Mutational analysis of a nanobody designed against a DUF3768 protein

The starting design was a 126-residue nanobody that lay with its third complementarity-determining region (CDR3) along a strand of the target, while CDR1 and CDR2 rested against neighbouring helices. The target was a DUF3768 domain-containing protein from an uncultured Tateyamaria species, possibly represented here by a single domain. All structures and binding outcomes described below were computed, and none was measured.

Target sequence: MPDKATQIIQDANDRFRRGEPGILGQIVLTLGIAGTLEETGGAPLDVIAIVQAFDTFTEDDGPYGTHEFGSFQFAGEACFWKIDLYDNRLECGSPEATDLSKTTRVLTIMLASEY

Starting nanobody sequence: QVQLVESGGGLVQAGGSLRLSCAASGRTSILLSMGWFRQAPGKEREIVGAINLLDDSTYYADSVRGRVTISRDYAQNTVYLQMNSLKPEDTAVYYCAAAYTLFYNTGLREDQVRYWGQGTQVTVSS

This is the structural model for those sequences.
Amino acid sequence: MPDKATQIIQDANDRFRRGEPGILGQIVLTLGIAGTLEETGGAPLDVIAIVQAFDTFTEDDGPYGTHEFGSFQFAGEACFWKIDLYDNRLECGSPEATDLSKTTRVLTIMLASEY
Amino acid sequence: QVQLVESGGGLVQAGGSLRLSCAASGRTSILLSMGWFRQAPGKEREIVGAINLLDDSTYYADSVRGRVTISRDYAQNTVYLQMNSLKPEDTAVYYCAAAYTLFYNTGLREDQVRYWGQGTQVTVSS
């Protein structure tokens, strides 16, 4: 049985990744992703939608089962997304990862080569 | 390639109002946020506010909250900063900024900004 803290963090990560309101955070595209969009004539929502729909978690995607990392393909490129949990000043890791009021999520979408 | 051009700066008396404009051109479909930063003499550049281009939600720094409003004109691809109740400490060069970051109540950090305008001077006399 996954512990309660893991389930709380996983749920918040999934809700944030899916774009549900009320969760503090940012979605960041790297220069590599922006370059791929420019080359293919795509829009940022094209790659964000793939990440929002992601549901193929494996044991290799994270040691704690919190749904904080995933790999996918976009425009023929290997890509990753990753959620990092920070304090609300974006300076340090969250002081309490299960407390949404103290945690700011940064979801970064990147080329695998940028990891 | 995105170009940002600010306008609307100038001299205004304390208590007055000013509206800044930032016209964006080029490949603007890749932008996720736009906003305004300012730099007073001898100080570091700081955020004034920003707009999330997906849902039009806004963020304002505490020093200006309640006195400024950011809005946009989709047809002219322009973002505005309406500033009211201006104070001498609002004197600064104001820069338009654009980024590949969608924010949800967090604002933008300067190091996330991808494109900057050249800046427009705002001077508030007492």

Residues were numbered sequentially along each chain, without an antibody numbering scheme. In CDR3, binder Tyr100, Leu102 and Tyr104 formed backbone hydrogen bonds with target Leu29, Ile27 and Gly25, respectively, the alternating pattern of paired strands. Binder Thr106, Gly107 and Gln112 hydrogen-bonded to target Gln26. Outside CDR3, binder Arg27 lay against target Glu38, binder Leu32 against target Leu29 and Pro44, and binder Leu54 against target Leu45. A script chose the mutations, all in the binder, and each variant was built on and compared with the best design so far, termed the baseline.

The predicted grip of Leu32Phe + Leu54Val on the target was far looser than the baseline's. The CDR1 and CDR2 leucines had covered target Leu29, Pro44 and Leu45, but the variant could not be placed reliably. A bulkier ring at 32 or a shorter branch at 54 may have fitted this nonpolar patch poorly.

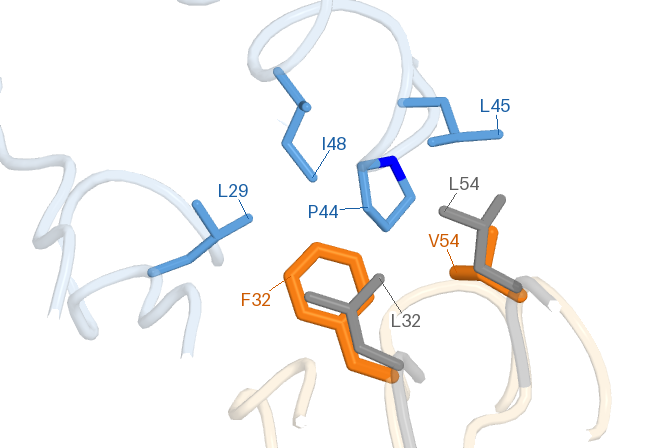
Leu32Phe + Leu54Val near target Leu29, Pro44, Leu45 and Ile48, with old side chains in gray, new ones in orange and target residues in blue. The close-ups each come from a single predicted structure, whose polar contacts are dashed; the text follows the consensus of the predictions, so the two can differ.

Versus the baseline, Tyr100His + Thr106Val was predicted to be about as good a binder. His100 kept the backbone bond and the contact with target Ala34, while exchanging target Leu31 for Leu29. Val106, lacking a hydroxyl, lost the hydrogen bond to target Gln26 but packed against it and target Leu24 and Thr104. Binder Arg109 also gained a bond to the backbone of target Leu90. Gains and losses may have cancelled, and the baseline was retained.

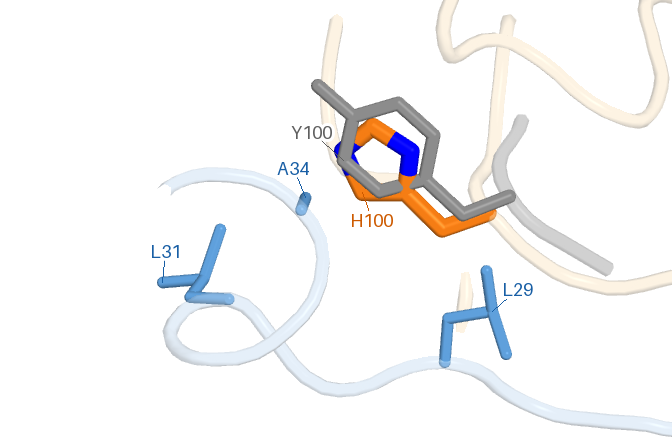
Tyr100His beside target Leu29, Leu31 and Ala34.

According to the model, Ser29Asn + Tyr100Ser likely diminished binding. Binder residue 29, in CDR1, only grazed target Pro44 in either form. Ser100 preserved the backbone bond but lost the tyrosine's packing against target Leu31 and Ala34. Given the tolerance of histidine, this suggested that a ring was useful for reaching the helix.

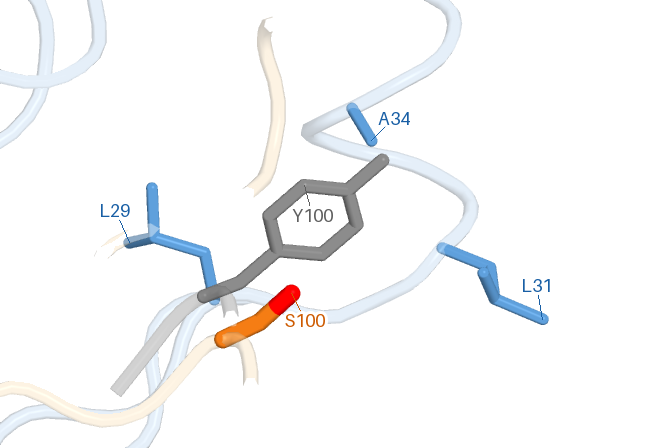
Tyr100Ser with target Leu29, Leu31 and Ala34.

Leu32Asp + Tyr104Asp + Thr106Val was expected to bind much more weakly than the baseline. No dependable pose emerged. Valine at 106 had been tolerated earlier, so suspicion fell on the aspartates. They put charge, which is costly to bury, where binder Leu32 had met target Leu29 and Pro44 and binder Tyr104 had met target Phe16, Gly25 and Ile27.

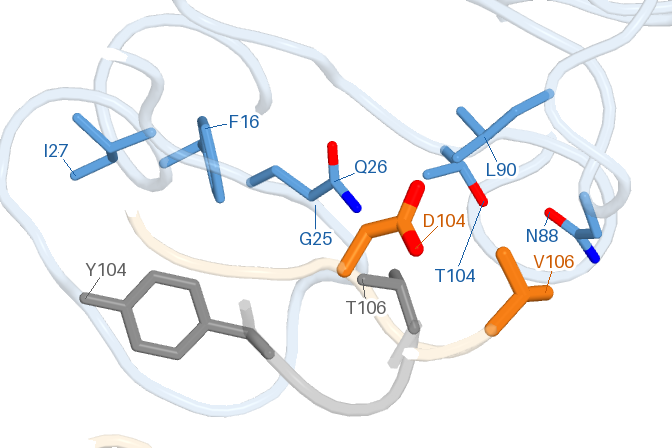
Tyr104Asp + Thr106Val, laid onto the earlier design's pose, with target Phe16, Gly25, Gln26, Ile27, Asn88, Leu90 and Thr104.

Between the baseline and Ile30Trp + Thr101Tyr + Asn105Tyr, the better predicted binder was the baseline, by a wide margin. Binder Ile30 and Asn105 had only brushed target Pro44 and Leu24, respectively, whereas binder Thr101 sat against target Gln26 and Val28. The large aromatic replacements may have crowded the interface, but without a trustworthy pose the cause could not be located.

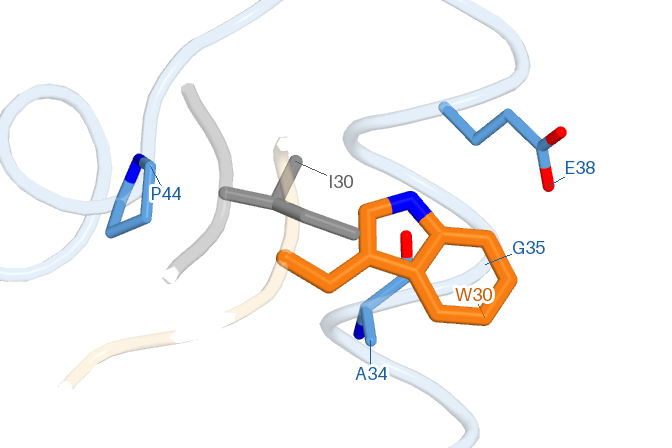
Ile30Trp near target Ala34, Gly35, Glu38 and Pro44.

In the computational screen, Ser29Val + Tyr104His was predicted to weaken binding severely. Again the nanobody found no convincing position. Since binder Ser29 was peripheral, the likelier cause was the smaller, more polar ring at 104, which may have covered target Phe16 and Ile27 less well than tyrosine.

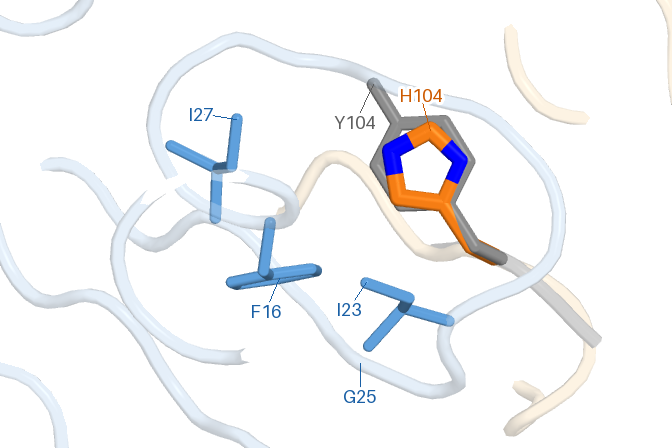
Tyr104His near target Phe16, Ile23, Gly25 and Ile27.

The modelled grip of Thr101Val was tighter than before, and this variant became the baseline. Both side chains packed against target Gln26 and Val28. Valine has nearly the shape of threonine, with a methyl in place of the hydroxyl, so the gain plausibly came from a better nonpolar match to target Val28 at little cost in space.

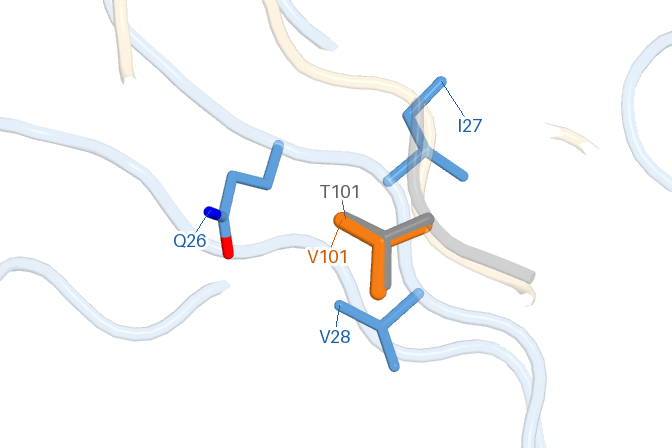
Thr101Val against target Gln26, Ile27 and Val28.

Relative to this baseline, Leu32Asp + Tyr104Val + Gly107Ile was probably a much weaker binder in the model. It yielded no reliable pose. The mutations charged a nonpolar CDR1 contact, removed the ring that lay on target Phe16, and added a branched side chain where the binder backbone bonded to target Gln26. Any of these could have contributed.

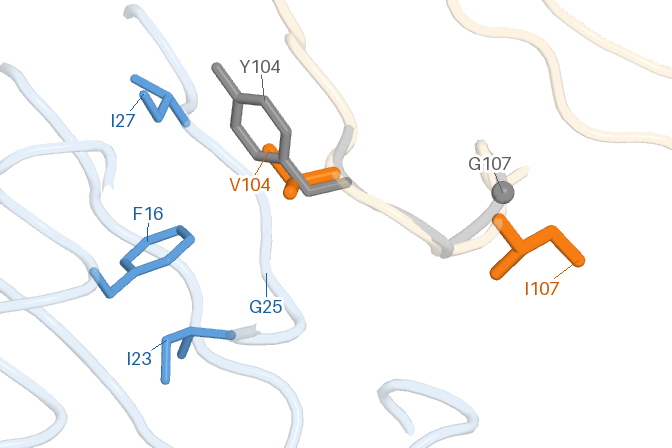
Tyr104Val + Gly107Ile, shown with target Phe16, Ile23, Gly25 and Ile27.

The model indicated that Leu102Val + Asn105Ser + Gly107Leu likely had little effect on binding, and the mutations were not kept. Val102 maintained the backbone bond to target Ile27, and Ser105 remained at the fringe of target Leu24. Leu107 kept its backbone bond to target Gln26 and added packing against target Arg89 and Leu90, although binder Thr106 lost its hydrogen bond. Glycine was thus apparently not essential at 107.

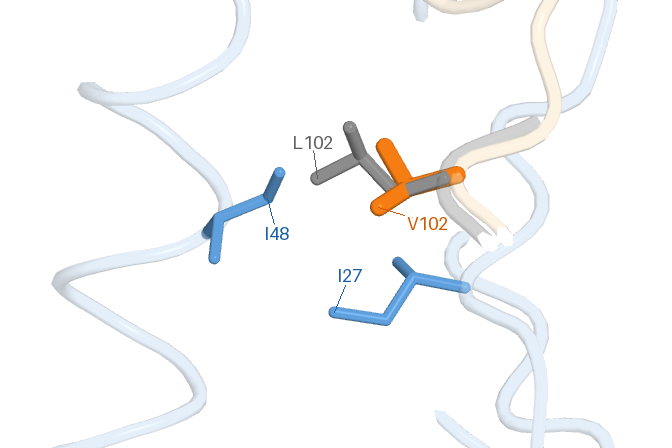
Leu102Val near target Ile27 and Ile48.

Asn105Gly + Arg109Leu + Arg114Asp was expected to bind more tightly than the baseline, and all three mutations were carried forward. Leu109 gave up the arginine's hydrogen bond to the backbone of target Leu90 but still packed against that residue, a natural pairing of leucines. Asp114 largely withdrew from target Leu31, Gly105 remained marginal, and binder Thr106 lost its packing on target Gly25 and its bond to target Gln26. These mostly lost contacts did not explain the gain. Removing arginines from beside nonpolar residues may have helped, but no mutation could be credited alone.

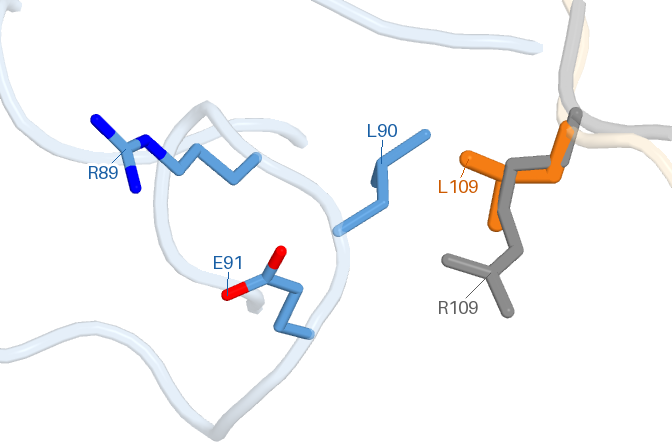
Arg109Leu beside target Arg89, Leu90 and Glu91.

Of the new baseline and Ser29Gly + Tyr100Leu + Tyr104Arg, the baseline was the better predicted binder. Gly29 stayed peripheral, and the backbone bonds at 100 and 104 survived. However, Leu100 held only target Leu29, losing Leu31 and Ala34, while Arg104 left target Phe16, Gly25 and Ile27 to pack against Gly19. Binder Ile30 also lost its contact with target Pro44. New contacts from binder Leu102 and Thr106 evidently did not compensate, suggesting that strand pairing needed the support of the rings.

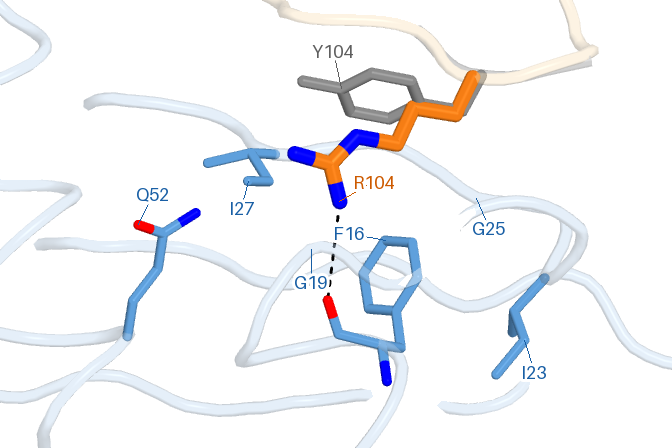
Tyr104Arg among target Phe16, Gly19, Ile23, Gly25, Ile27 and Gln52.

In the screen, Leu109Asp was predicted to weaken binding. Aspartate scarcely reached target Leu90, and binder Ile30 lost its packing, although binder Thr106 recovered its contacts with target Gly25 and Gln26. Both leucine and arginine had offered target Leu90 a stretch of hydrocarbon, which the short, charged aspartate probably could not supply.

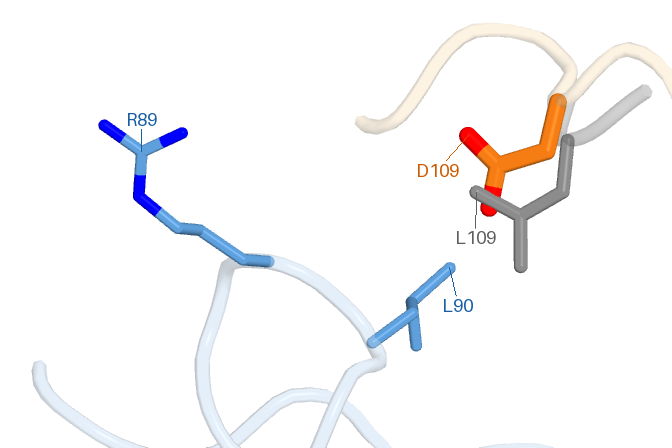
Leu109Asp near target Arg89 and Leu90.

The computed grip of Leu32Thr + Tyr104Gly + Leu109Arg was far looser than the baseline's. Its position on the target was unresolved. Arginine at 109 had been compatible with earlier poses, so the likelier causes were the smaller, more polar residue facing target Leu29 and Pro44 and the removal of the whole side chain facing target Phe16.

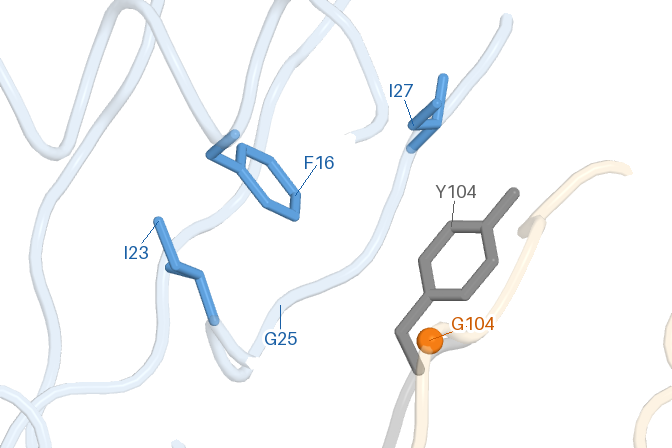
Tyr104Gly with target Phe16, Ile23, Gly25 and Ile27.

Versus the baseline, Leu102Trp + Thr106Val was predicted to be much the weaker binder. Trp102 retained the backbone bond to target Ile27, but the pose shifted, Val106 lost even the threonine's light contacts, and binder Ile30 came off target Pro44. Because valine had previously been accepted at both positions, the bulk of tryptophan was the more plausible cause.

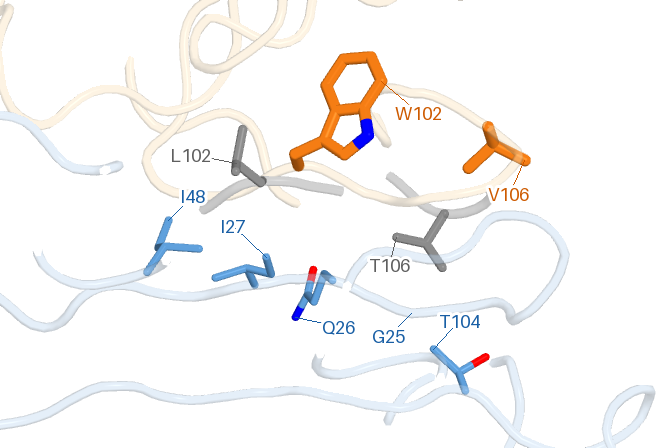
Leu102Trp + Thr106Val near target Gly25, Gln26, Ile27, Ile48 and Thr104.

By the model's account, Thr106Gln likely diminished binding. The threonine had lightly touched target Gly25, Gln26 and Thr104, whereas the longer glutamine hydrogen-bonded to the backbone of target Asn88. A new bond was therefore no guarantee of improvement, and a compact, branched residue such as threonine or valine may have suited this site better.

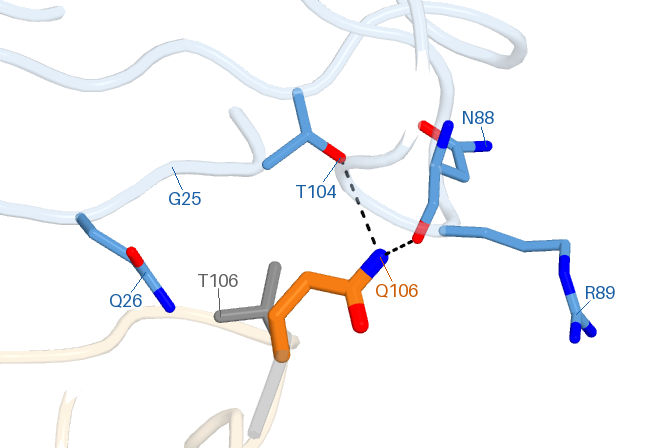
Thr106Gln among target Gly25, Gln26, Asn88, Arg89 and Thr104.

Arg27His + Val101Phe + Gly107Tyr was expected to bind far more weakly than the baseline. His27 added a hydrogen bond to target Glu38, Phe101 still packed against target Gln26 and Val28, and binder Leu102 gained contact with target Ile27. Tyr107, however, lost the backbone bond to target Gln26, while binder Ile30 and Tyr104 lost packing on target Pro44 and Gly25, respectively. The new rings in CDR3 may have disturbed the seating of the loop, although their effects were not separated.

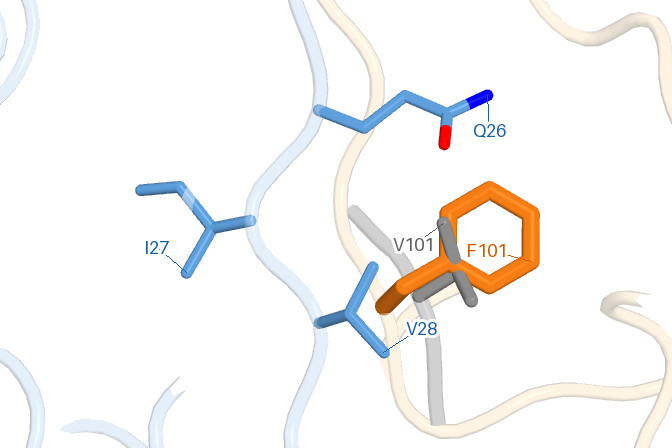
Val101Phe against target Gln26, Ile27 and Val28.

Between the baseline and Phe103Leu + Val113Ile, the better predicted binder was the variant, which was adopted. Leu103 packed against target Gln26, which the phenylalanine had only skimmed, while residue 113 made no persistent target contact in either form. Binder Leu102 gained packing on target Ile27, and binder Thr106 regained its packing on target Gly25 and its bond to target Gln26. The loop seemed to settle closer to the strand, though either mutation could have been responsible.

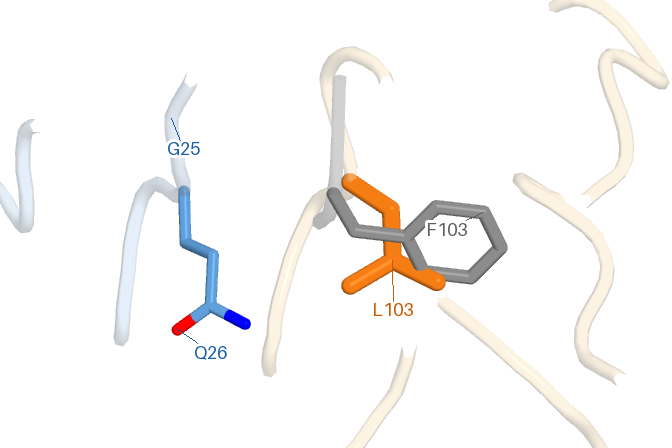
Phe103Leu beside target Gly25 and Gln26.

This last variant was the best design overall. It carried Thr101Val + Phe103Leu + Asn105Gly + Arg109Leu + Val113Ile + Arg114Asp, all in CDR3, and was predicted to bind far better than the starting design, through a confidently modelled interface.

Final nanobody sequence: QVQLVESGGGLVQAGGSLRLSCAASGRTSILLSMGWFRQAPGKEREIVGAINLLDDSTYYADSVRGRVTISRDYAQNTVYLQMNSLKPEDTAVYYCAAAYVLLYGTGLLEDQIDYWGQGTQVTVSS

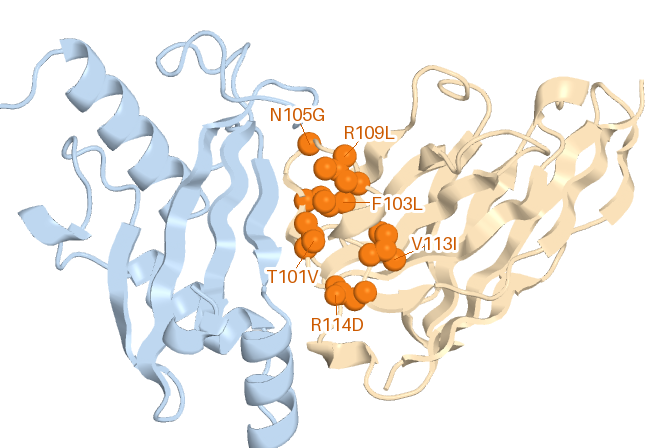
The final complex, with the target in pale blue, the binder in pale orange and the side chains that differ from the start as orange spheres.

Taken together, the predictions favored a binder whose residues 100, 102 and 104 paired through their backbones with target Leu29, Ile27 and Gly25. They favored a ring at binder position 100 to reach the helix at target Leu31 and Ala34, and tyrosine at 104 to cover target Phe16 and Ile27. Between these, modest aliphatic side chains did best, with valine at 101 against target Val28 and leucine at 102 and 103. Target Gln26 was served by hydrogen bonds from binder Thr106, Gln112 and the backbone of 107, while binder leucines at 32, 54 and 109 covered target Leu29 and Pro44, Leu45, and Leu90, respectively.

The predictions disfavored aspartate at binder position 109 and glutamine at 106, each tested alone. They also argued against replacing binder Leu32 or Tyr104, removing the ring at 100, or introducing large aromatics at 101, 102 or 107, although that evidence came only from combined mutations.